# Design review: a nanobody against Clostridioides difficile IF-1

The target is translation initiation factor IF-1 from Clostridioides difficile: MAKKDVIELEGTVSEALPNAMFKVKLENGHEILCHISGKLRMNFIRILEGDKVNVELSPYDLTRGRITWRKK

The starting nanobody (VHH) is: QLQLVESGGGLVQAGGSLRLSCTASGSTILMGWFRQGPGKEREFVASIFVSSGRTYYADSVKGRFTISRDNAKNTLYLQMNSLKSEDTAVYYCAALGEVGGRPGGVHWGKGTRVTVSS

Folding the sequences together gives this model.
Amino acid sequence: MAKKDVIELEGTVSEALPNAMFKVKLENGHEILCHISGKLRMNFIRILEGDKVNVELSPYDLTRGRITWRKK
Amino acid sequence: QLQLVESGGGLVQAGGSLRLSCTASGSTILMGWFRQGPGKEREFVASIFVSSGRTYYADSVKGRFTISRDNAKNTLYLQMNSLKSEDTAVYYCAALGEVGGRPGGVHWGKGTRVTVSS
């Protein structure tokens, strides 16, 4: 069941960090700290600097996101 | 383009109350309050979806703070009761803006300072 309170934005990975964390630059220039979704991790999808991604934001935290999709 | 203007901050004694306001200049999907105490990272306080009215709270403020919105005035409120010294922070209004029916990005106000004296 998809949550109706999900917010999706597009961004570009600006930095790969330890522990599968990433900085993602949003369209407005703001950088957000993101982790990779469990689905991408379970499918062994690698996220690299420069990748375009979809980021899911929580209503609990507009400063952190979850990478849900890699665009290419 | 979307502007958020906070007000209502000030000095208050522990156990007291304050009400913060934030007026948005345009359409929003989600609005919320975040705070940053001295030497700390910014943390979530509360948020509300504009369309549904559904609210979310950090555990540290549940039962003491109430987020609400006046849709006609495009104004977000945070009623803070039973204030504690650890609530001392700059409180920021934040919003996910809406452009053409779609999310347009995250916007932040300049903040309003709340100081809780013991």

The site on IF-1 combines strand residues I7, E8, L9, L26, H30 and L57 with loop residues D5, V6, E27, N28 and P59 through T63, a mix of hydrophobic, polar and acidic side chains. The starting nanobody has no reliably modelled position on the target.

All structures here, and the direction of every change in binding, come from computation and have not been checked by experiment. Numbering is sequential along each chain and follows no antibody scheme. Each step mutates the incumbent, the best design so far.

## Step 1: G104S

G104S, in the binder's CDR3 loop, is predicted to strengthen binding and is carried forward. The nanobody now adopts a defined pose, with the backbone of S104 hydrogen-bonded to target N28. Since the bond uses the backbone, serine may help by restraining a loop that glycine leaves too flexible.

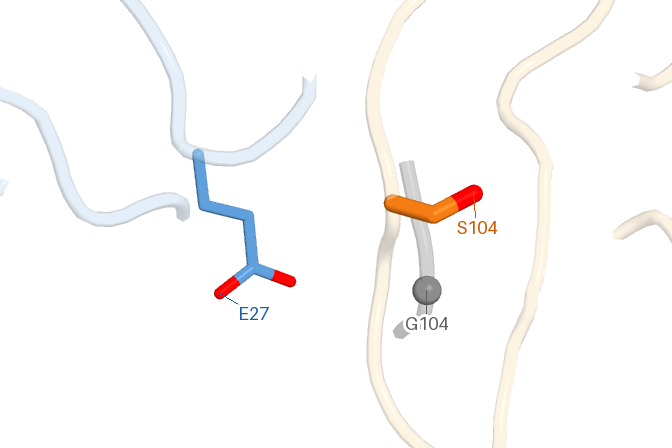
G104S is shown with the old residue in gray, the new side chain in orange and target E27 in blue. Here and below, any dashes link polar atoms that lie close in one sampled model; the description keeps to bonds found in a majority of the models.

## Step 2: S51G

S51G, in CDR2, leaves predicted binding about the same, so the incumbent stays. Neither serine nor glycine keeps a lasting contact with the target, which probably explains the indifference.

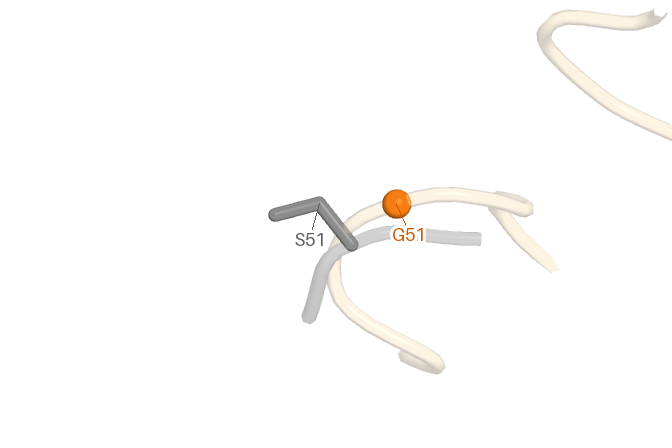
S51G is shown with no target residue near enough to draw.

## Step 3: G100Y and R102S

The CDR3 pair G100Y and R102S is disfavored by the calculation and is dropped. Neither original residue consistently touches the target, yet the mutant's pose becomes uncertain. The contacts do not explain the loss, and neither mutation can be singled out.

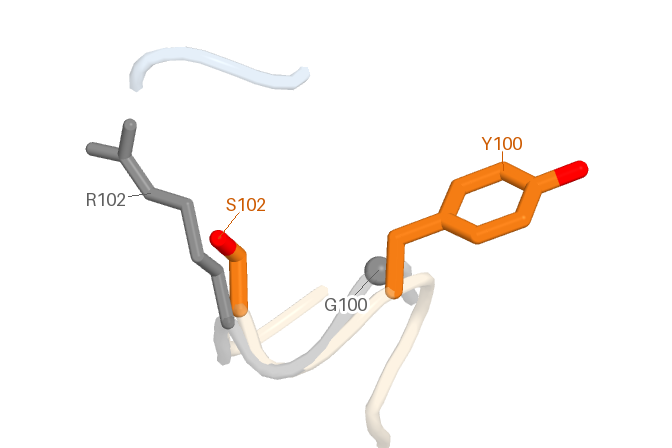
G100Y and R102S are shown with the old binder laid onto the new pose and no target residue in range.

## Step 4: L30K

L30K, in CDR1, is predicted to weaken binding greatly. L30 rests against target P59 and L62, and with lysine no dependable pose remains. Placing a charge against these nonpolar side chains is the likely cost, and leucine is retained.

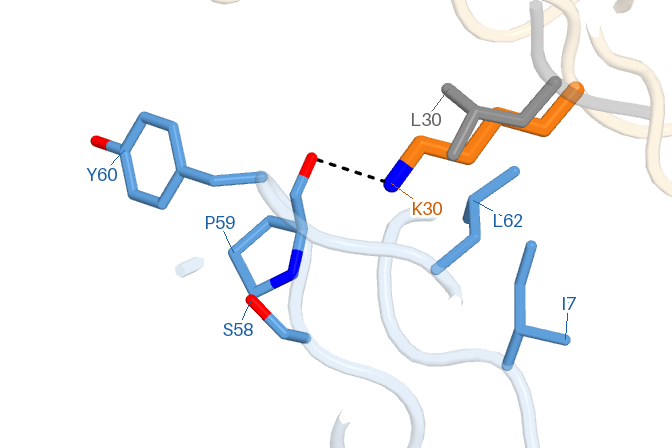
L30K appears with target I7, S58, P59, Y60 and L62.

## Step 5: L96R

With L96R, near the start of CDR3, predicted binding is essentially unchanged. Leucine contacts target I7, whereas arginine hydrogen-bonds to the backbone of target L62 in a shifted pose. Binder I29 now meets target L57, and binder S52 touches and hydrogen-bonds to target D5. In exchange, binder F34, Y56 and W108 lose their respective interactions with target D61, D5 and L62. Gains and losses appear to cancel, and the incumbent keeps L96.

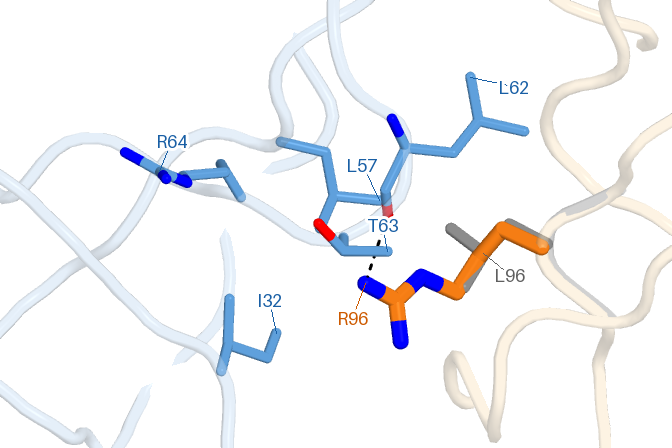
L96R is shown with target I32, L57, L62, T63 and R64, the old binder overlaid on the new pose.

## Step 6: S47M

S47M, at the edge of CDR2, is predicted to destabilize the complex and is discarded. Serine hydrogen-bonds to the backbone of target P59, while the methionine variant cannot be placed reliably. Methionine lacks the hydroxyl and may be too long for this space.

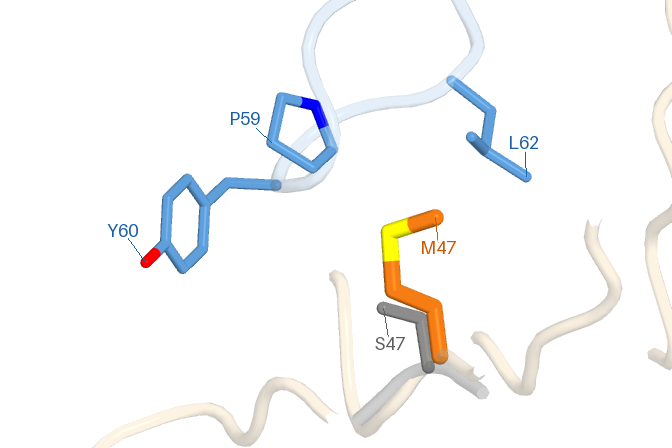
S47M appears beside target P59, Y60 and L62.

## Step 7: F49Y and P103K

Together, F49Y in CDR2 and P103K in CDR3 are predicted to boost binding, and both join the incumbent. Y49 keeps phenylalanine's contacts with target I7 and P59 and adds D5. Where P103 touches only target L9, K103 lies along I7, E8 and L9 and hydrogen-bonds to the E8 backbone. Lysine's long aliphatic stem and polar tip plausibly suit this strand.

Target N28 also gains hydrogen bonds: backbone to backbone with binder S104, one with the backbone of V106, and one with H107. This step alone cannot divide the credit between the mutations.

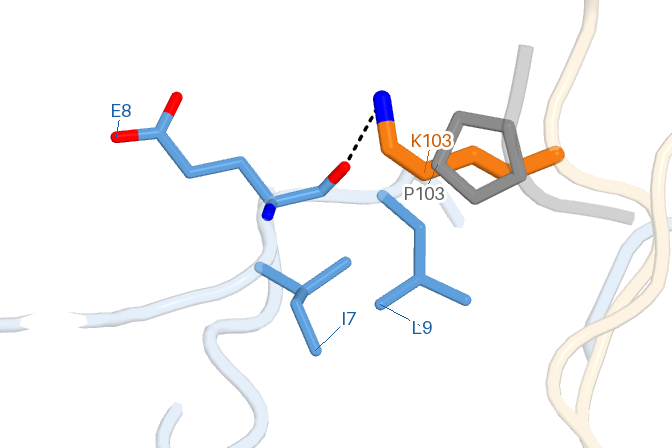
P103K is shown with target I7, E8 and L9.

## Step 8: R54K

The calculation is indifferent to R54K in CDR2, and arginine stays. R54 forms a salt bridge with target D5, whereas lysine makes no persistent contact. The bridge therefore seems to contribute little, although the retained positive charge may still complement the acidic residue.

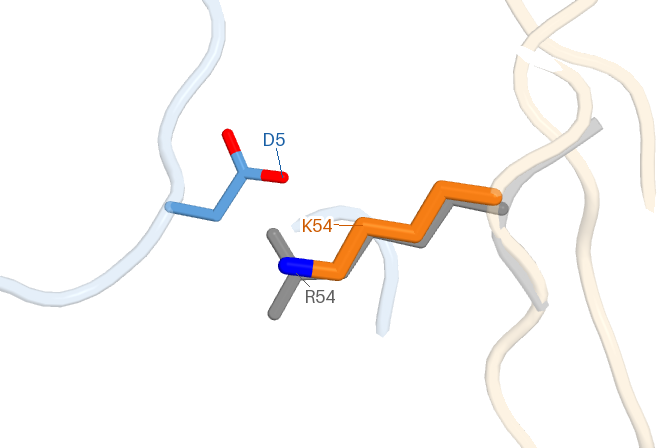
R54K appears with target D5.

## Step 9: Y49F and R102S

The design with Y49F and R102S is predicted to bind far worse and is set aside. In the incumbent, Y49 contacts target D5, I7 and P59, and R102 now forms a salt bridge with target E27. Removing both the hydroxyl and the charge leaves no trustworthy pose, and either loss could be responsible.

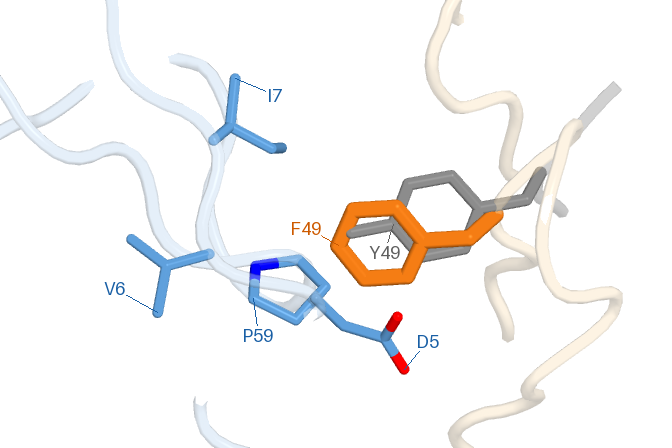
Y49F is shown with target D5, V6, I7 and P59.

## Step 10: S104Y

S104Y is strongly disfavored by the calculation, so serine remains. S104 pairs backbone to backbone with target N28, while the tyrosine variant has no settled placement. A bulky ring may prevent the close approach that this pairing needs.

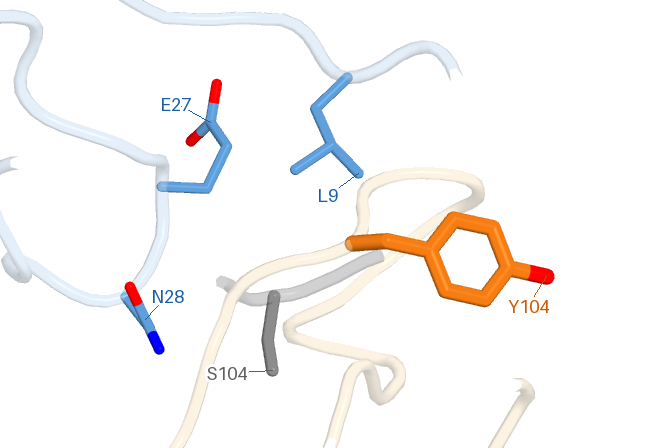
S104Y appears near target L9, E27 and N28.

## Step 11: S104G

The reversion S104G is predicted to diminish binding sharply and is rejected. The backbone bond to target N28 disappears, and glycine only grazes target L33 as the nanobody shifts. Binder I29 picks up target H30 and I32, and binder L30 picks up I7. However, binder R54 and Y56 lose their bonds to target D5, and Y56 leaves target Y60. Serine in CDR3 thus seems to help position even distant parts of the interface.

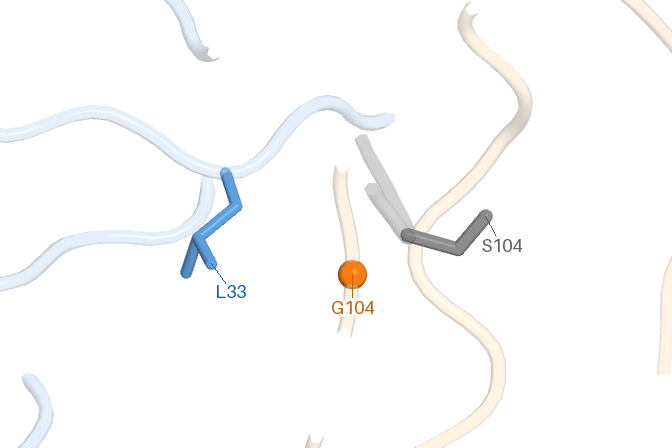
S104G is shown with target L33, the old binder laid onto the new pose.

## Step 12: V106I

V106I, late in CDR3, is slightly favored by the calculation and enters the incumbent. Valine's side chain contacts only target L62, while isoleucine reaches L9, L26, H30 and L57 as well and preserves the backbone hydrogen bond to N28. Binder L96 also gains contact with target L9. The extra carbon probably fills this largely hydrophobic patch more fully.

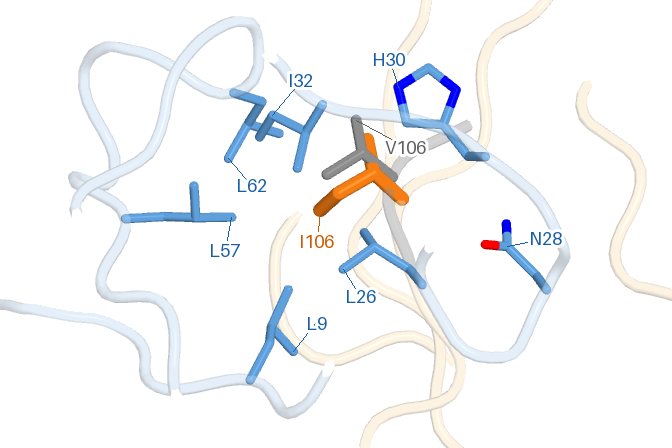
V106I appears among target L9, L26, N28, H30, I32, L57 and L62.

## Step 13: Y56R and S104N

Combining Y56R, just after CDR2, with S104N is predicted to destabilize the complex severely, and neither is kept. Y56 hydrogen-bonds to target D5 and lies against D5, P59 and Y60, while S104 holds the backbone of target N28. The mutant has no well-defined pose. Arginine may replace the ring poorly, or asparagine may fit the loop badly, but the effects cannot be separated.

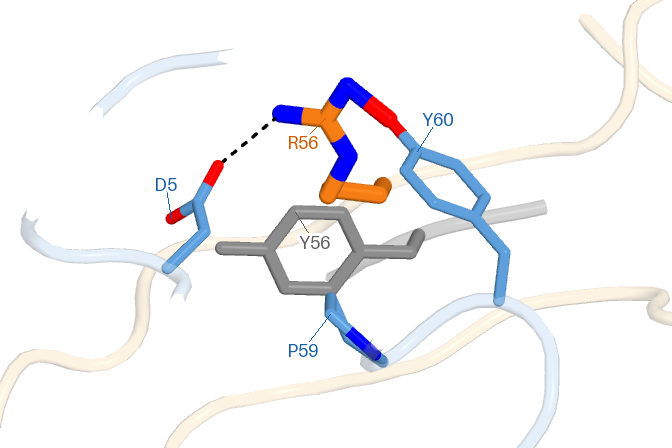
Y56R is shown with target D5, P59 and Y60.

## Step 14: S104G

S104G, now in the presence of I106, is again predicted to weaken binding greatly, and serine stays. The pose that pairs S104 with target N28 gives way to an uncertain one. The added hydrophobic contacts apparently cannot compensate for glycine here.

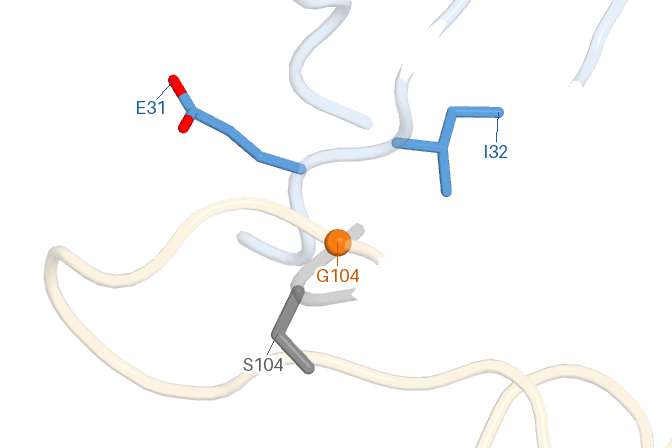
S104G appears with target E31 and I32, the old binder overlaid on the new pose.

## Step 15: R54T and L96F

With R54T and L96F, the nanobody is predicted to bind much worse, so the incumbent stands. R54 bridges to target D5 and L96 contacts target I7 and L9, whereas the mutant cannot be positioned with confidence. Each position tolerates a different substitution in an earlier step. Here the lost charge, the bulky ring or their combination could be the cause.

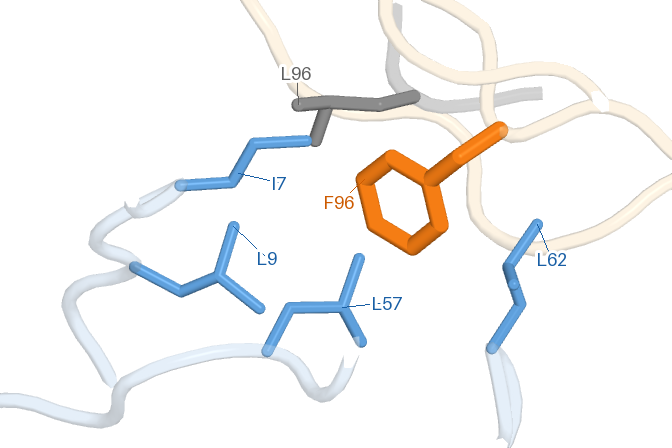
L96F is shown with target I7, L9, L57 and L62.

## Step 16: K103P

The reversion K103P is heavily disfavored by the calculation, and lysine is retained. K103 runs along target I7, E8 and L9 and bonds to the E8 backbone, while proline yields no reliable pose. Proline lacks that reach and also constrains the loop. This single mutation shows that K103 matters to the prediction in this background, but leaves the contribution of Y49 unresolved.

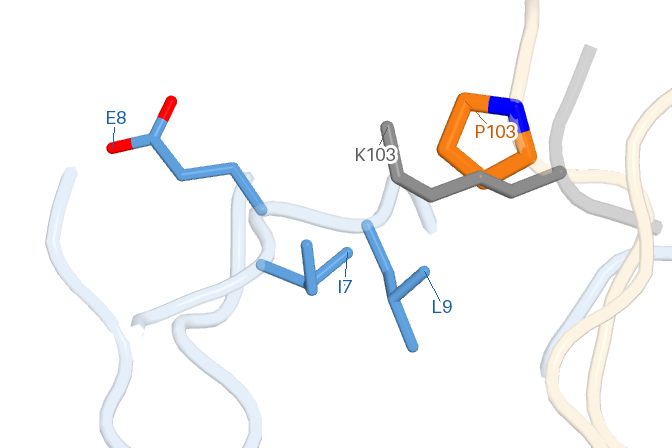
K103P appears beside target I7, E8 and L9.

## The resulting design

The best design is the incumbent from step 12, carrying F49Y, P103K, G104S and V106I: QLQLVESGGGLVQAGGSLRLSCTASGSTILMGWFRQGPGKEREFVASIYVSSGRTYYADSVKGRFTISRDNAKNTLYLQMNSLKSEDTAVYYCAALGEVGGRKSGIHWGKGTRVTVSS

It is predicted to bind far better than the starting nanobody, although its interface is modelled with only moderate confidence.

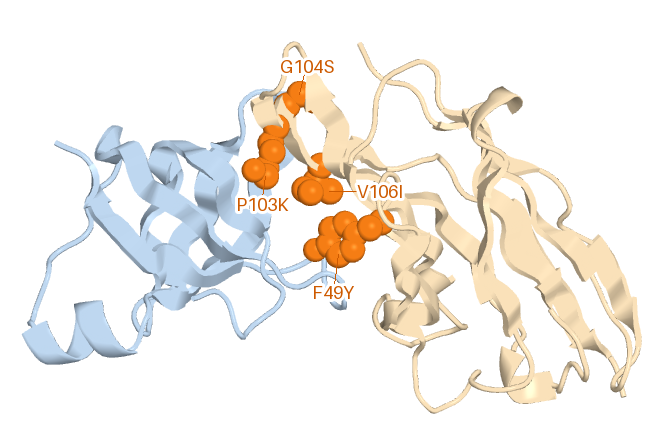
The whole final complex shows the target in pale blue, the binder in pale orange and the side chains that differ from the start as orange spheres.

## What this target wants from a binder

The predictions favor a CDR3 that follows target I7 to L9 and hydrogen-bonds to N28. They prefer long lysine over proline at binder position 103, and small serine over glycine or tyrosine at 104. At 106 they lean slightly toward isoleucine, which reaches the hydrophobic patch around target L26 and L57. Binder L96, R102 and H107 add contacts whose individual value is less clear.

Against the target's P59 to T63 loop, the predictions favor nonpolar leucine at binder position 30 and small, hydrogen-bonding serine at 47. The binder's aromatic F34, F44, Y49, Y56 and W108 also cover this loop, though none is tested alone. The salt bridge from binder R54 to target D5 appears dispensable when lysine preserves the charge.

The calculations argue against a positive charge at 30, a long nonpolar side chain at 47, proline at 103, and either glycine or a large ring at 104.